# A nanobody on the acidic face of a DUF6894 protein

A glutamate stands out from a helix of the target, with nanobody side chains gathered around it. The target is a DUF6894 domain-containing protein from Georhizobium profundi, possibly a single domain of it, and the binder is a 126-residue nanobody. Every structure here is a prediction, and every binding outcome comes from scoring those predictions rather than from experiment.

Target: MSIPMPRYFFDVIDAAGVHRDQEGQLFPTAQAADDEALIALLDIAREDMPKRRGGSLRIDVRNDQDNSIARKFLEVHQDVIEG

Starting nanobody: DVQLVESGGGLVQAGGSLRVSCAASGRTSSIYLMGWFRQAPGKEREFVAAIRWSSGRTYYADSVKGRFTISRDSAKNTVYLQMNSLKPEDTAVYYCAASGSSLAGLYLSPSTFDYWGQGTQVTVSS

Predicted starting complex, target first:
């Protein structure tokens, strides 16, 4: 008995635009793909957001039927705080 | 403007160990991810392992997990690949590769990597 390993796609959206994933990666479960999306979001943000002094970053996870199954979003906001 | 130089390849018996290294020079501040691909005769170049420079997070192909360990010495701009429990199917030219894209890691295809070494031969005899 063999179980096909599903393919998941990770689109990256930031202020510069959308990087649509056309190749995808194999993960044994949706949870594994979701976990990777979170880790990748934080890795990219650590490297990009200090250069932009903040901003927004999103990763959309799609399955092989082109259905969105998860979104990870990170944004750094700045509020002026004074009387 | 980034040069990558591999060293440490060679011949080793199955079950043995080998360590390869890659030194980066030039504009190394532009590198986000550094690692290794390999190519056996008649096959396509395949991802082996990589390490993210800022965080030290590591990435491994399933075929090498548990046997290979990537590490870095950031003071020397050098990455190391420790290969244990080697099998004849690990025989290949191992290429050092580096990426100037923060999206590297999430995407690990050869097209995501901007800089390549000349390769070092690793041969595993049975």
């Amino acid at each position: 008995m063999s179980i096909p390993m599903p393919r998941y796609f990770f689109d990256v959206i930031d202020a510069a635009g959308v990087h649509r994933d056309q190749e995808g990666q194999l993960f044994p479960t949706a949870q594994a793909a979701d976990d990777e999306a979170l880790i990748a979001l934080l890795d990219i943000a650590r490297e990009d957001m200090p250069k932009r002094r903040g901003g927004s970053l999103r990763i959309d996870v799609r399955n092989d039927q082109d259905n969105s199954i998860a979104r990870k979003f990170l944004e750094v906001h700045q509020d002026v705080i004074e009387g | 403007d980034v040069q990558l130089v591999e060293s440490g390849g060679g011949l080793v018996q199955a079950g043995g160990s080998l360590r390869v290294s890659c030194a980066a020079s030039g504009r190394t501040s532009s590198i986000y991810l550094m690692g290794w691909f390999r190519q056996a005769p008649g096959k396509e170049r395949e991802f082996v392992a990589a390490i993210r420079w800022s965080s030290g997070r590591t990435y491994y192909a399933d075929s090498v997990k548990g046997r290979f360990t990537i590490s870095r010495d950031s003071a020397k701009n050098t990455v190391y690949l420790q290969m244990n429990s080697l099998k004849p199917e690990d025989t290949a030219v191992y290429y050092c590769a580096a990426s100037g894209s923060s999206l590297a890691g999430l995407y690990l295809s050869p097209s995501t990597f901007d800089y390549w070494g000349q390769g070092t031969q690793v041969t595993v005899s049975s």

Numbering runs sequentially along each chain, not by an antibody scheme. The glutamate is the target's Glu47, on a helical face with Glu36, Asp43 and Asp48. Beside these acids, the target's Phe10, Val12, Ala40 and Ile44 form a hydrophobic patch.

Substitutions are always in the nanobody, and the residues they touch belong to the target. Each variant is compared with its parent, the best design so far.

## Around Glu47

Variant 1 makes Tyr32Ile in CDR1 and Ser54Arg in CDR2. Both old residues touch Glu47; the serine hydrogen-bonds to it, and the tyrosine to Lys51. Predicted binding is essentially unchanged, so the parent stays. Arg54 gains a salt bridge to Glu47, but the binder's Arg52 loses its own and the Lys51 bond disappears. Arg54 also sits near the target's like-charged Arg46, so gains and losses probably cancel.

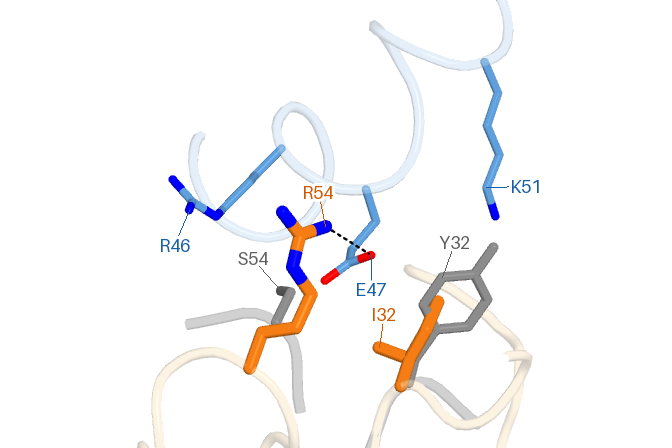
Ser54Arg and Tyr32Ile near Arg46, Glu47 and Lys51, with old side chains gray, new ones orange and target residues blue. The close-ups each come from a single predicted structure, whose polar contacts are dashed; a bond that most other predictions lack is treated as absent in the text.

Variant 2 pairs Tyr32Glu with Arg52Phe, replacing the same tyrosine and a CDR2 arginine that forms salt bridges with Asp43 and Glu47. Computed binding goes down sharply, and the nanobody cannot be placed reliably. Removing a positive charge and adding a negative one plausibly suits this acidic helix poorly.

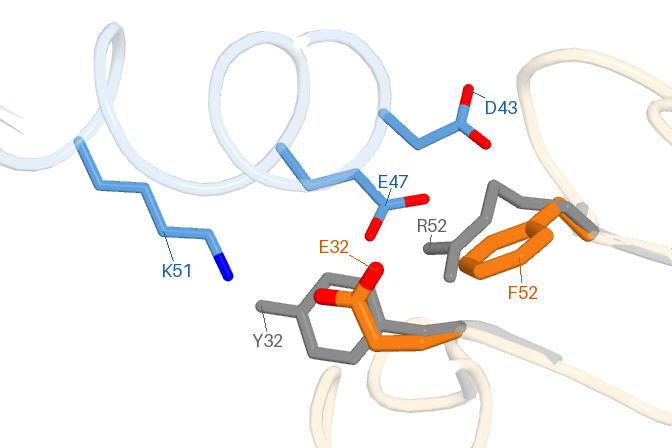
Tyr32Glu and Arg52Phe, laid onto the parent's pose, near Asp43, Glu47 and Lys51.

Variant 3 combines Tyr32His, again beside Glu47 and Lys51, with Leu103Tyr in CDR3, where leucine rests against Val12, His19 and Ile44. Predicted binding is improved, and this becomes the parent. His32 hydrogen-bonds to Glu47, while Tyr103 keeps the leucine's contacts and adds a hydrogen bond to Asp14. Both rings offer packing surface plus a polar group, and either could be responsible.

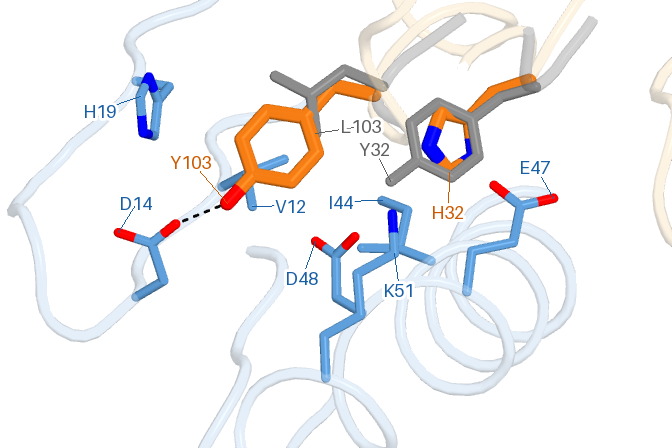
Leu103Tyr and Tyr32His among Val12, Asp14, His19, Ile44, Glu47 and Lys51.

## CDR3 between helix and strands

Variant 4 brings Tyr103Arg and Leu106Phe. The tyrosine covers Val12, His19 and Ile44; the leucine lies against Phe10 and Ala40, its backbone bonded to Gln25. Computed binding falls steeply, with no dependable pose. Charge and extra bulk together may be too much for the hydrophobic patch.

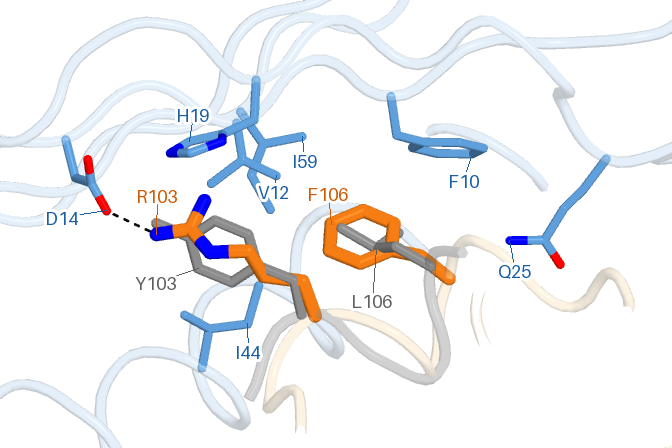
Leu106Phe and Tyr103Arg near Phe10, Val12, His19 and Ile44.

In variant 5, Ser102Gln replaces a serine that touches Ile44 and hydrogen-bonds to Asp48. Tyr107Trp replaces a ring that contacts Val12 and Asp21 and hydrogen-bonds to the backbone at Phe10 and His19. Predicted binding is greatly reduced, and the binding mode becomes uncertain. Both new side chains are larger, which suggests crowding.

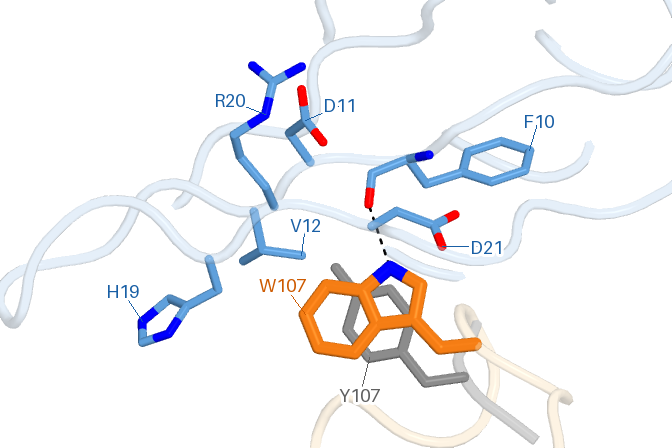
Tyr107Trp beside Phe10, Val12, His19 and Asp21.

Variant 6 makes Arg57Lys and Gly105Arg. The CDR2 arginine pairs with Glu36 and leans on Ile39, while the glycine only grazes Gln25. Computed binding drops a long way, without a trustworthy pose. Lysine may substitute poorly for arginine, or the loop may have no room for a side chain at 105.

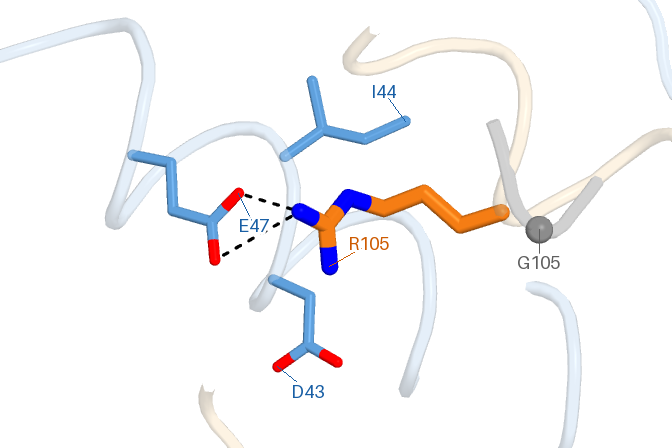
Gly105Arg with Asp43, Ile44 and Glu47.

Variant 7 introduces Ser55Asn, where serine just brushes Asp43, and Tyr107His, at the ring bonded to the target's backbone. Computed binding goes up, and both substitutions are carried forward. Asn55 hydrogen-bonds to Asp43, and His107 keeps the Phe10 backbone bond while lying against His19 and Asp21. Elsewhere, the binder's Ser109 meets Glu23 and Tyr103 loses Asp14. The amide's longer reach, the smaller ring or both may help.

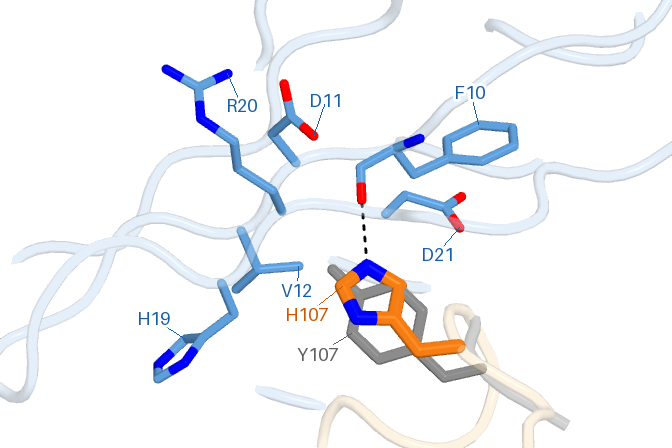
Tyr107His beside Phe10, Val12, His19 and Asp21.

## The Glu36 end of the helix

Variant 8 carries Tyr59Arg and Ser111Asp. The tyrosine makes only glancing contact with Asp43, and the serine has no regular partner. Predicted binding is reduced. Arg59 forms a salt bridge with Glu36 and a hydrogen bond with Gln25, but the binder's Tyr103 loses Ile44. Asp111 finds no partner, and its charge may be unwelcome near an acidic target.

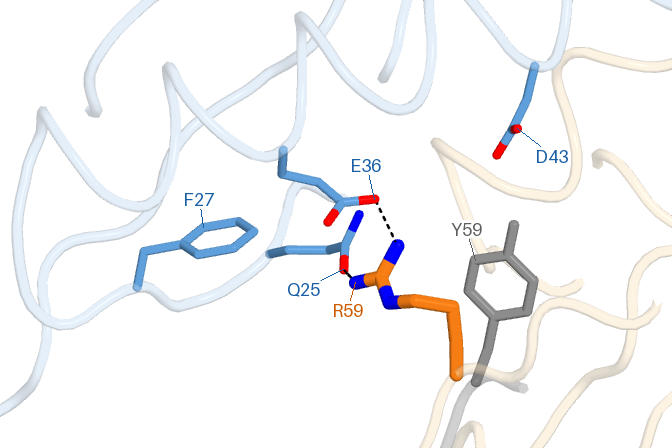
Tyr59Arg near Gln25, Phe27, Glu36 and Asp43.

Variant 9 repeats Tyr59Arg, at that lightly engaged tyrosine, with Leu33Val, at a CDR1 position without steady target contact. Predicted binding is improved, giving a new parent. Arg59 again pairs with Glu36, and Tyr103 again loses Ile44. In CDR3, Ser102 gains a hydrogen bond to Glu47, Leu108 meets Gln25, and the backbone bond to Gln25 passes from Leu106 to His107.

Because variants 8 and 9 share Arg59, their difference lies with Asp111, Val33 or both. Neither steadily touches the target, so direct contacts do not explain it.

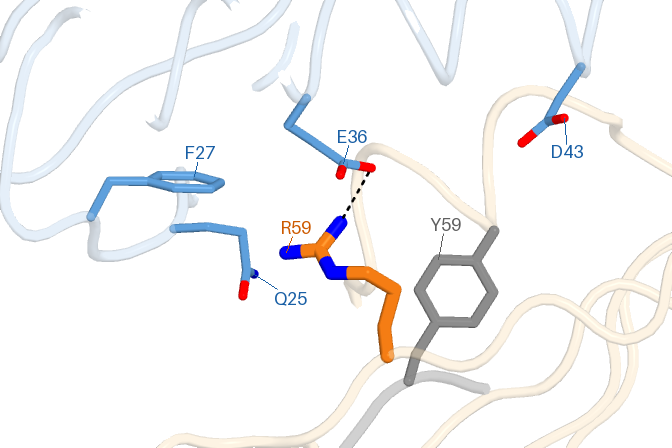
Tyr59Arg with Gln25, Phe27, Glu36 and Asp43.

## The hydrophobic patch and its rim

Variant 10 makes Tyr103Phe and Leu106Ser. In this parent, the tyrosine touches Val12 and His19, and the leucine nestles among Phe10, Ala40 and Ile59. Computed binding goes down heavily, and no pose is convincing. Putting a small polar residue into the hydrophobic patch is the likelier cause, although the missing tyrosine hydroxyl may contribute.

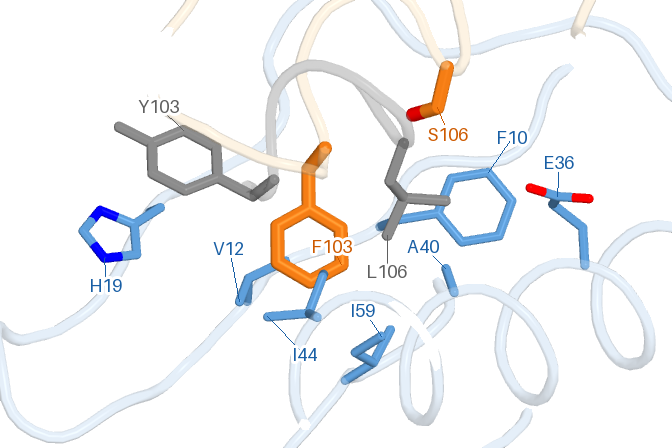
Tyr103Phe and Leu106Ser, laid onto the parent's pose, near Phe10, Val12, His19, Ala40 and Ile59.

Variant 11 combines Arg52His with His107Ser, replacing the partner of Asp43 and Glu47 and the ring bonded to Phe10's backbone. Predicted binding is much reduced, leaving the nanobody's placement unresolved. Histidine is shorter than arginine and mostly neutral, and serine probably cannot reach as far as the ring.

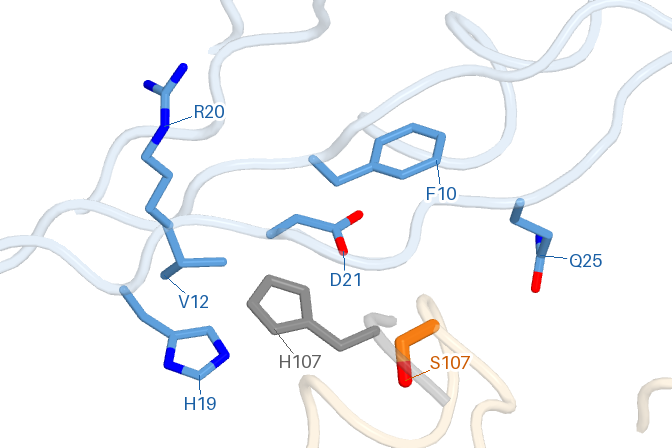
His107Ser near Phe10, His19, Asp21 and Gln25.

Variant 12 tries Tyr103Pro and Leu106Ile, at the residues covering Val12 and His19, and Phe10, Ala40 and Ile59, respectively. The result is a large fall in computed binding. Pro103 retains only His19, while Ile106 trades Ile59 for Ile44. Proline offers less surface and may distort the loop.

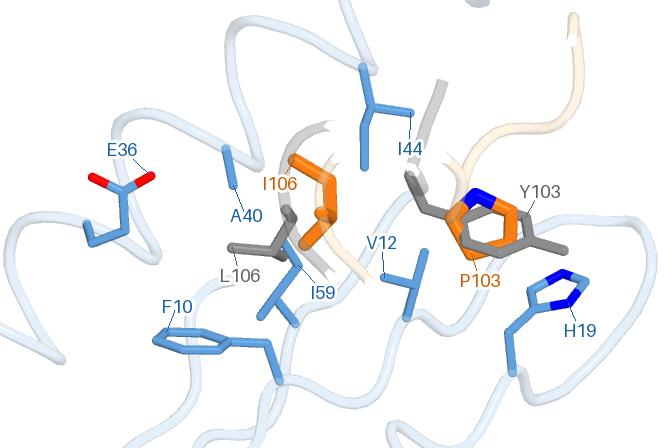
Leu106Ile and Tyr103Pro among Phe10, Val12, His19, Ala40, Ile44 and Ile59.

Variant 13 replaces the same two residues through Tyr103Lys and Leu106Ile. Predicted binding is reduced, though less severely. Lys103 keeps Val12 and His19 and forms salt bridges with Asp14 and Asp48, while Ile106 again misses Ile59. With isoleucine common to both variants, lysine is evidently better tolerated than proline, probably for its length and charge. Even so, new salt bridges do not rescue the pair.

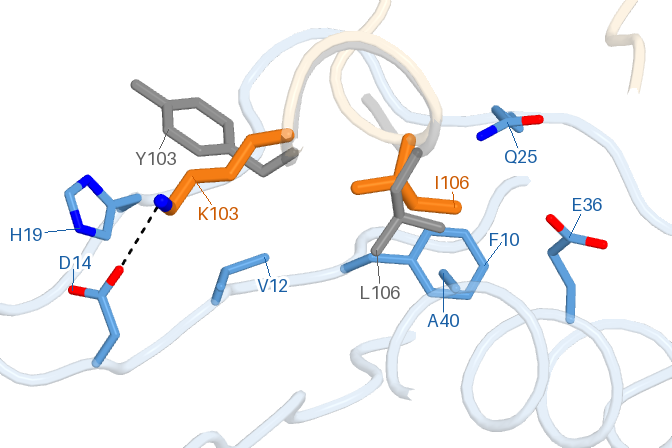
Leu106Ile and Tyr103Lys near Phe10, Val12, Asp14, His19 and Ala40.

## The acidic helix and flanking loops

Variant 14 makes Arg52Leu, at the partner of Asp43 and Glu47, and Ser109Thr, at a serine hydrogen-bonded to Glu23. Computed binding goes far down. Leu52 touches Asp43 but cannot complement its charge, and Thr109 touches Glu23 without the hydrogen bond. These lost polar interactions are the likely cost.

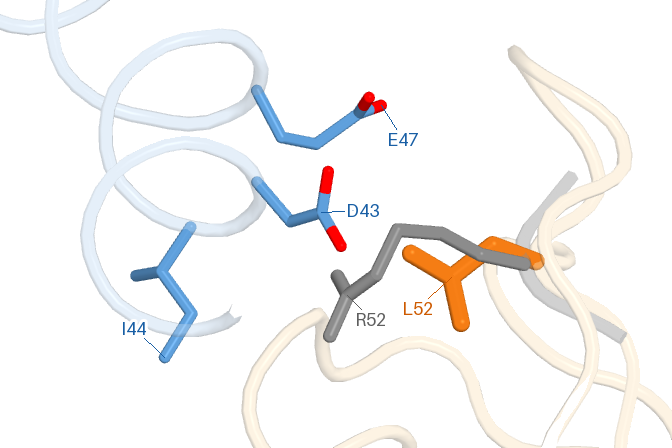
Arg52Leu facing Asp43, Ile44 and Glu47.

Variant 15 joins Arg57Lys to Leu106Phe. The arginine now bridges Glu36 and Asp43 and rests on Ile39; the leucine meets Phe10, Ala40 and Ile59. Predicted binding is strongly reduced. Lys57 keeps the salt bridges but loses Ile39, Phe106 loses Ile59, and the binder's Arg52 loses its bridge to Asp43. Preserving charge and hydrophobicity seems insufficient when shape changes.

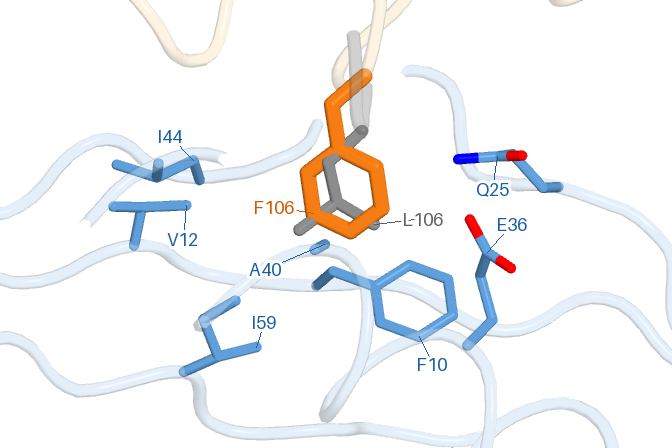
Leu106Phe among Phe10, Gln25, Ala40 and Ile59.

Variant 16 applies Arg52Gly and Ser54Ala to two partners of Glu47, the arginine also pairing with Asp43. Computed binding plunges. Gly52 makes no lasting contact and Ala54 only skims Glu47, presumably leaving these acids poorly complemented.

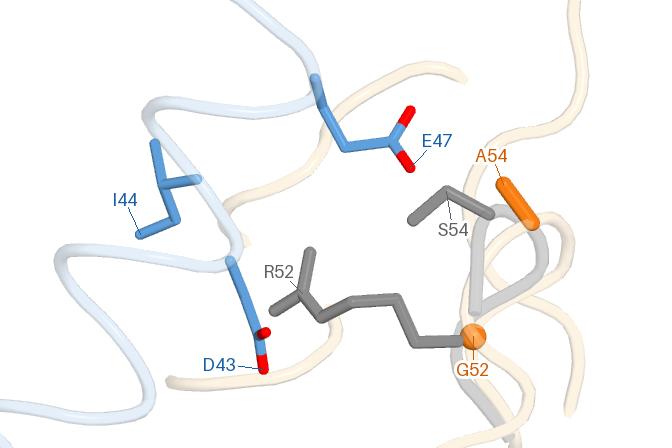
Arg52Gly and Ser54Ala opposite Asp43, Ile44 and Glu47.

Variant 17 makes Ser102Tyr and Pro110Arg. The serine touches Ile44 and hydrogen-bonds to Glu47 and Asp48, while the proline is only marginally in contact with Glu23. Predicted binding is reduced by a wide margin. Tyr102 bonds to Asp14 instead, and Arg110 finds no steady partner. The binder's Tyr103 loses Val12 and Leu106 loses Ile59, suggesting that added bulk or the missing proline shifts CDR3.

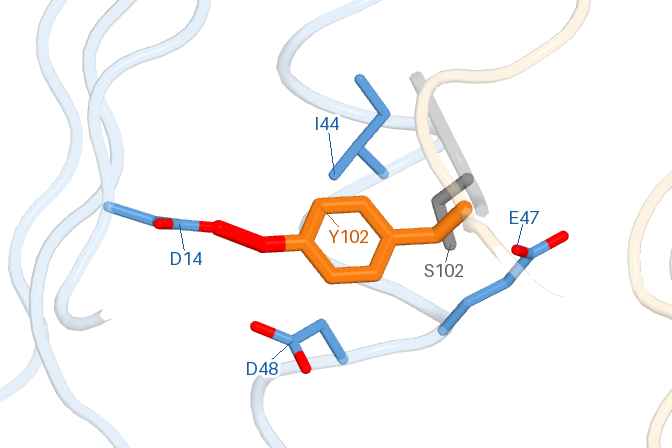
Ser102Tyr near Asp14, Ile44, Glu47 and Asp48.

Variant 18 combines Arg57Lys, at the contact with Glu36, Ile39 and Asp43, and Ser109Thr, at the bond to Glu23. Although both are conservative, computed binding goes down greatly. The salt bridges survive, but the Ile39 contact and Glu23 hydrogen bond do not. Arginine's broad, flat end may supply packing that lysine cannot, though Arg57Lys is never tested alone.

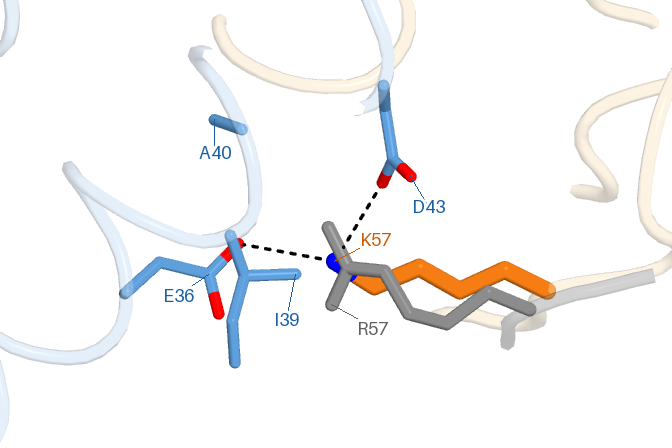
Arg57Lys beside Glu36, Ile39, Ala40 and Asp43.

Variant 19 makes Arg52Asp and His107Arg, changing the partner of Asp43 and Glu47 and the ring against His19 and Asp21. Predicted binding is drastically reduced, and no reliable complex emerges. Asp52 would face like charges, and Arg107 may be too long for the ring's place.

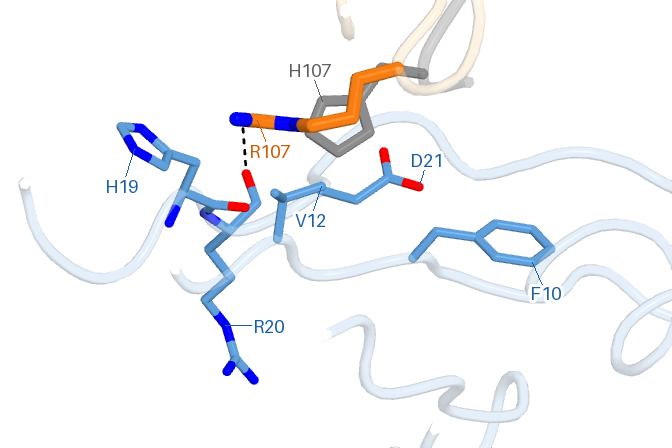
His107Arg near Phe10, Val12, His19 and Asp21.

## What this target wants

The best design is variant 9, carrying Tyr32His, Leu33Val, Ser55Asn, Tyr59Arg, Leu103Tyr and Tyr107His. Its predicted binding is greatly improved over the start, and its interface is modelled with confidence.

Final nanobody: DVQLVESGGGLVQAGGSLRVSCAASGRTSSIHVMGWFRQAPGKEREFVAAIRWSNGRTRYADSVKGRFTISRDSAKNTVYLQMNSLKPEDTAVYYCAASGSSYAGLHLSPSTFDYWGQGTQVTVSS

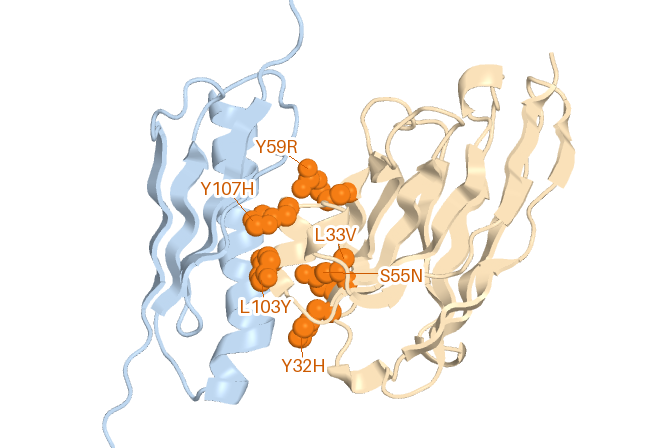
The whole final complex, with the target pale blue, the binder pale orange and side chains that differ from the start as orange spheres.

Along the acidic helix, the predictions favor arginines: the binder's Arg52 against Asp43 and Glu47, Arg57 against Glu36, Ile39 and Asp43, and Arg59 against Glu36. The binder's polar His32, Ser54, Asn55 and Ser102 add hydrogen bonds to this face.

In CDR3, they favor leucine at 106 against the target's Phe10, Ala40 and Ile59, and tyrosine at 103 over Val12 and His19. A compact hydrogen-bonding ring, histidine, suits 107, and serine at 109 pairs with the target's Glu23.

The predictions argue against replacing Arg52 or Leu106, using lysine at 57, enlarging 102 or 107, and adding negative charge. Since substitutions always come in pairs, the firmest of these lessons are those that recur with different partners, above all keeping Arg52 and Leu106.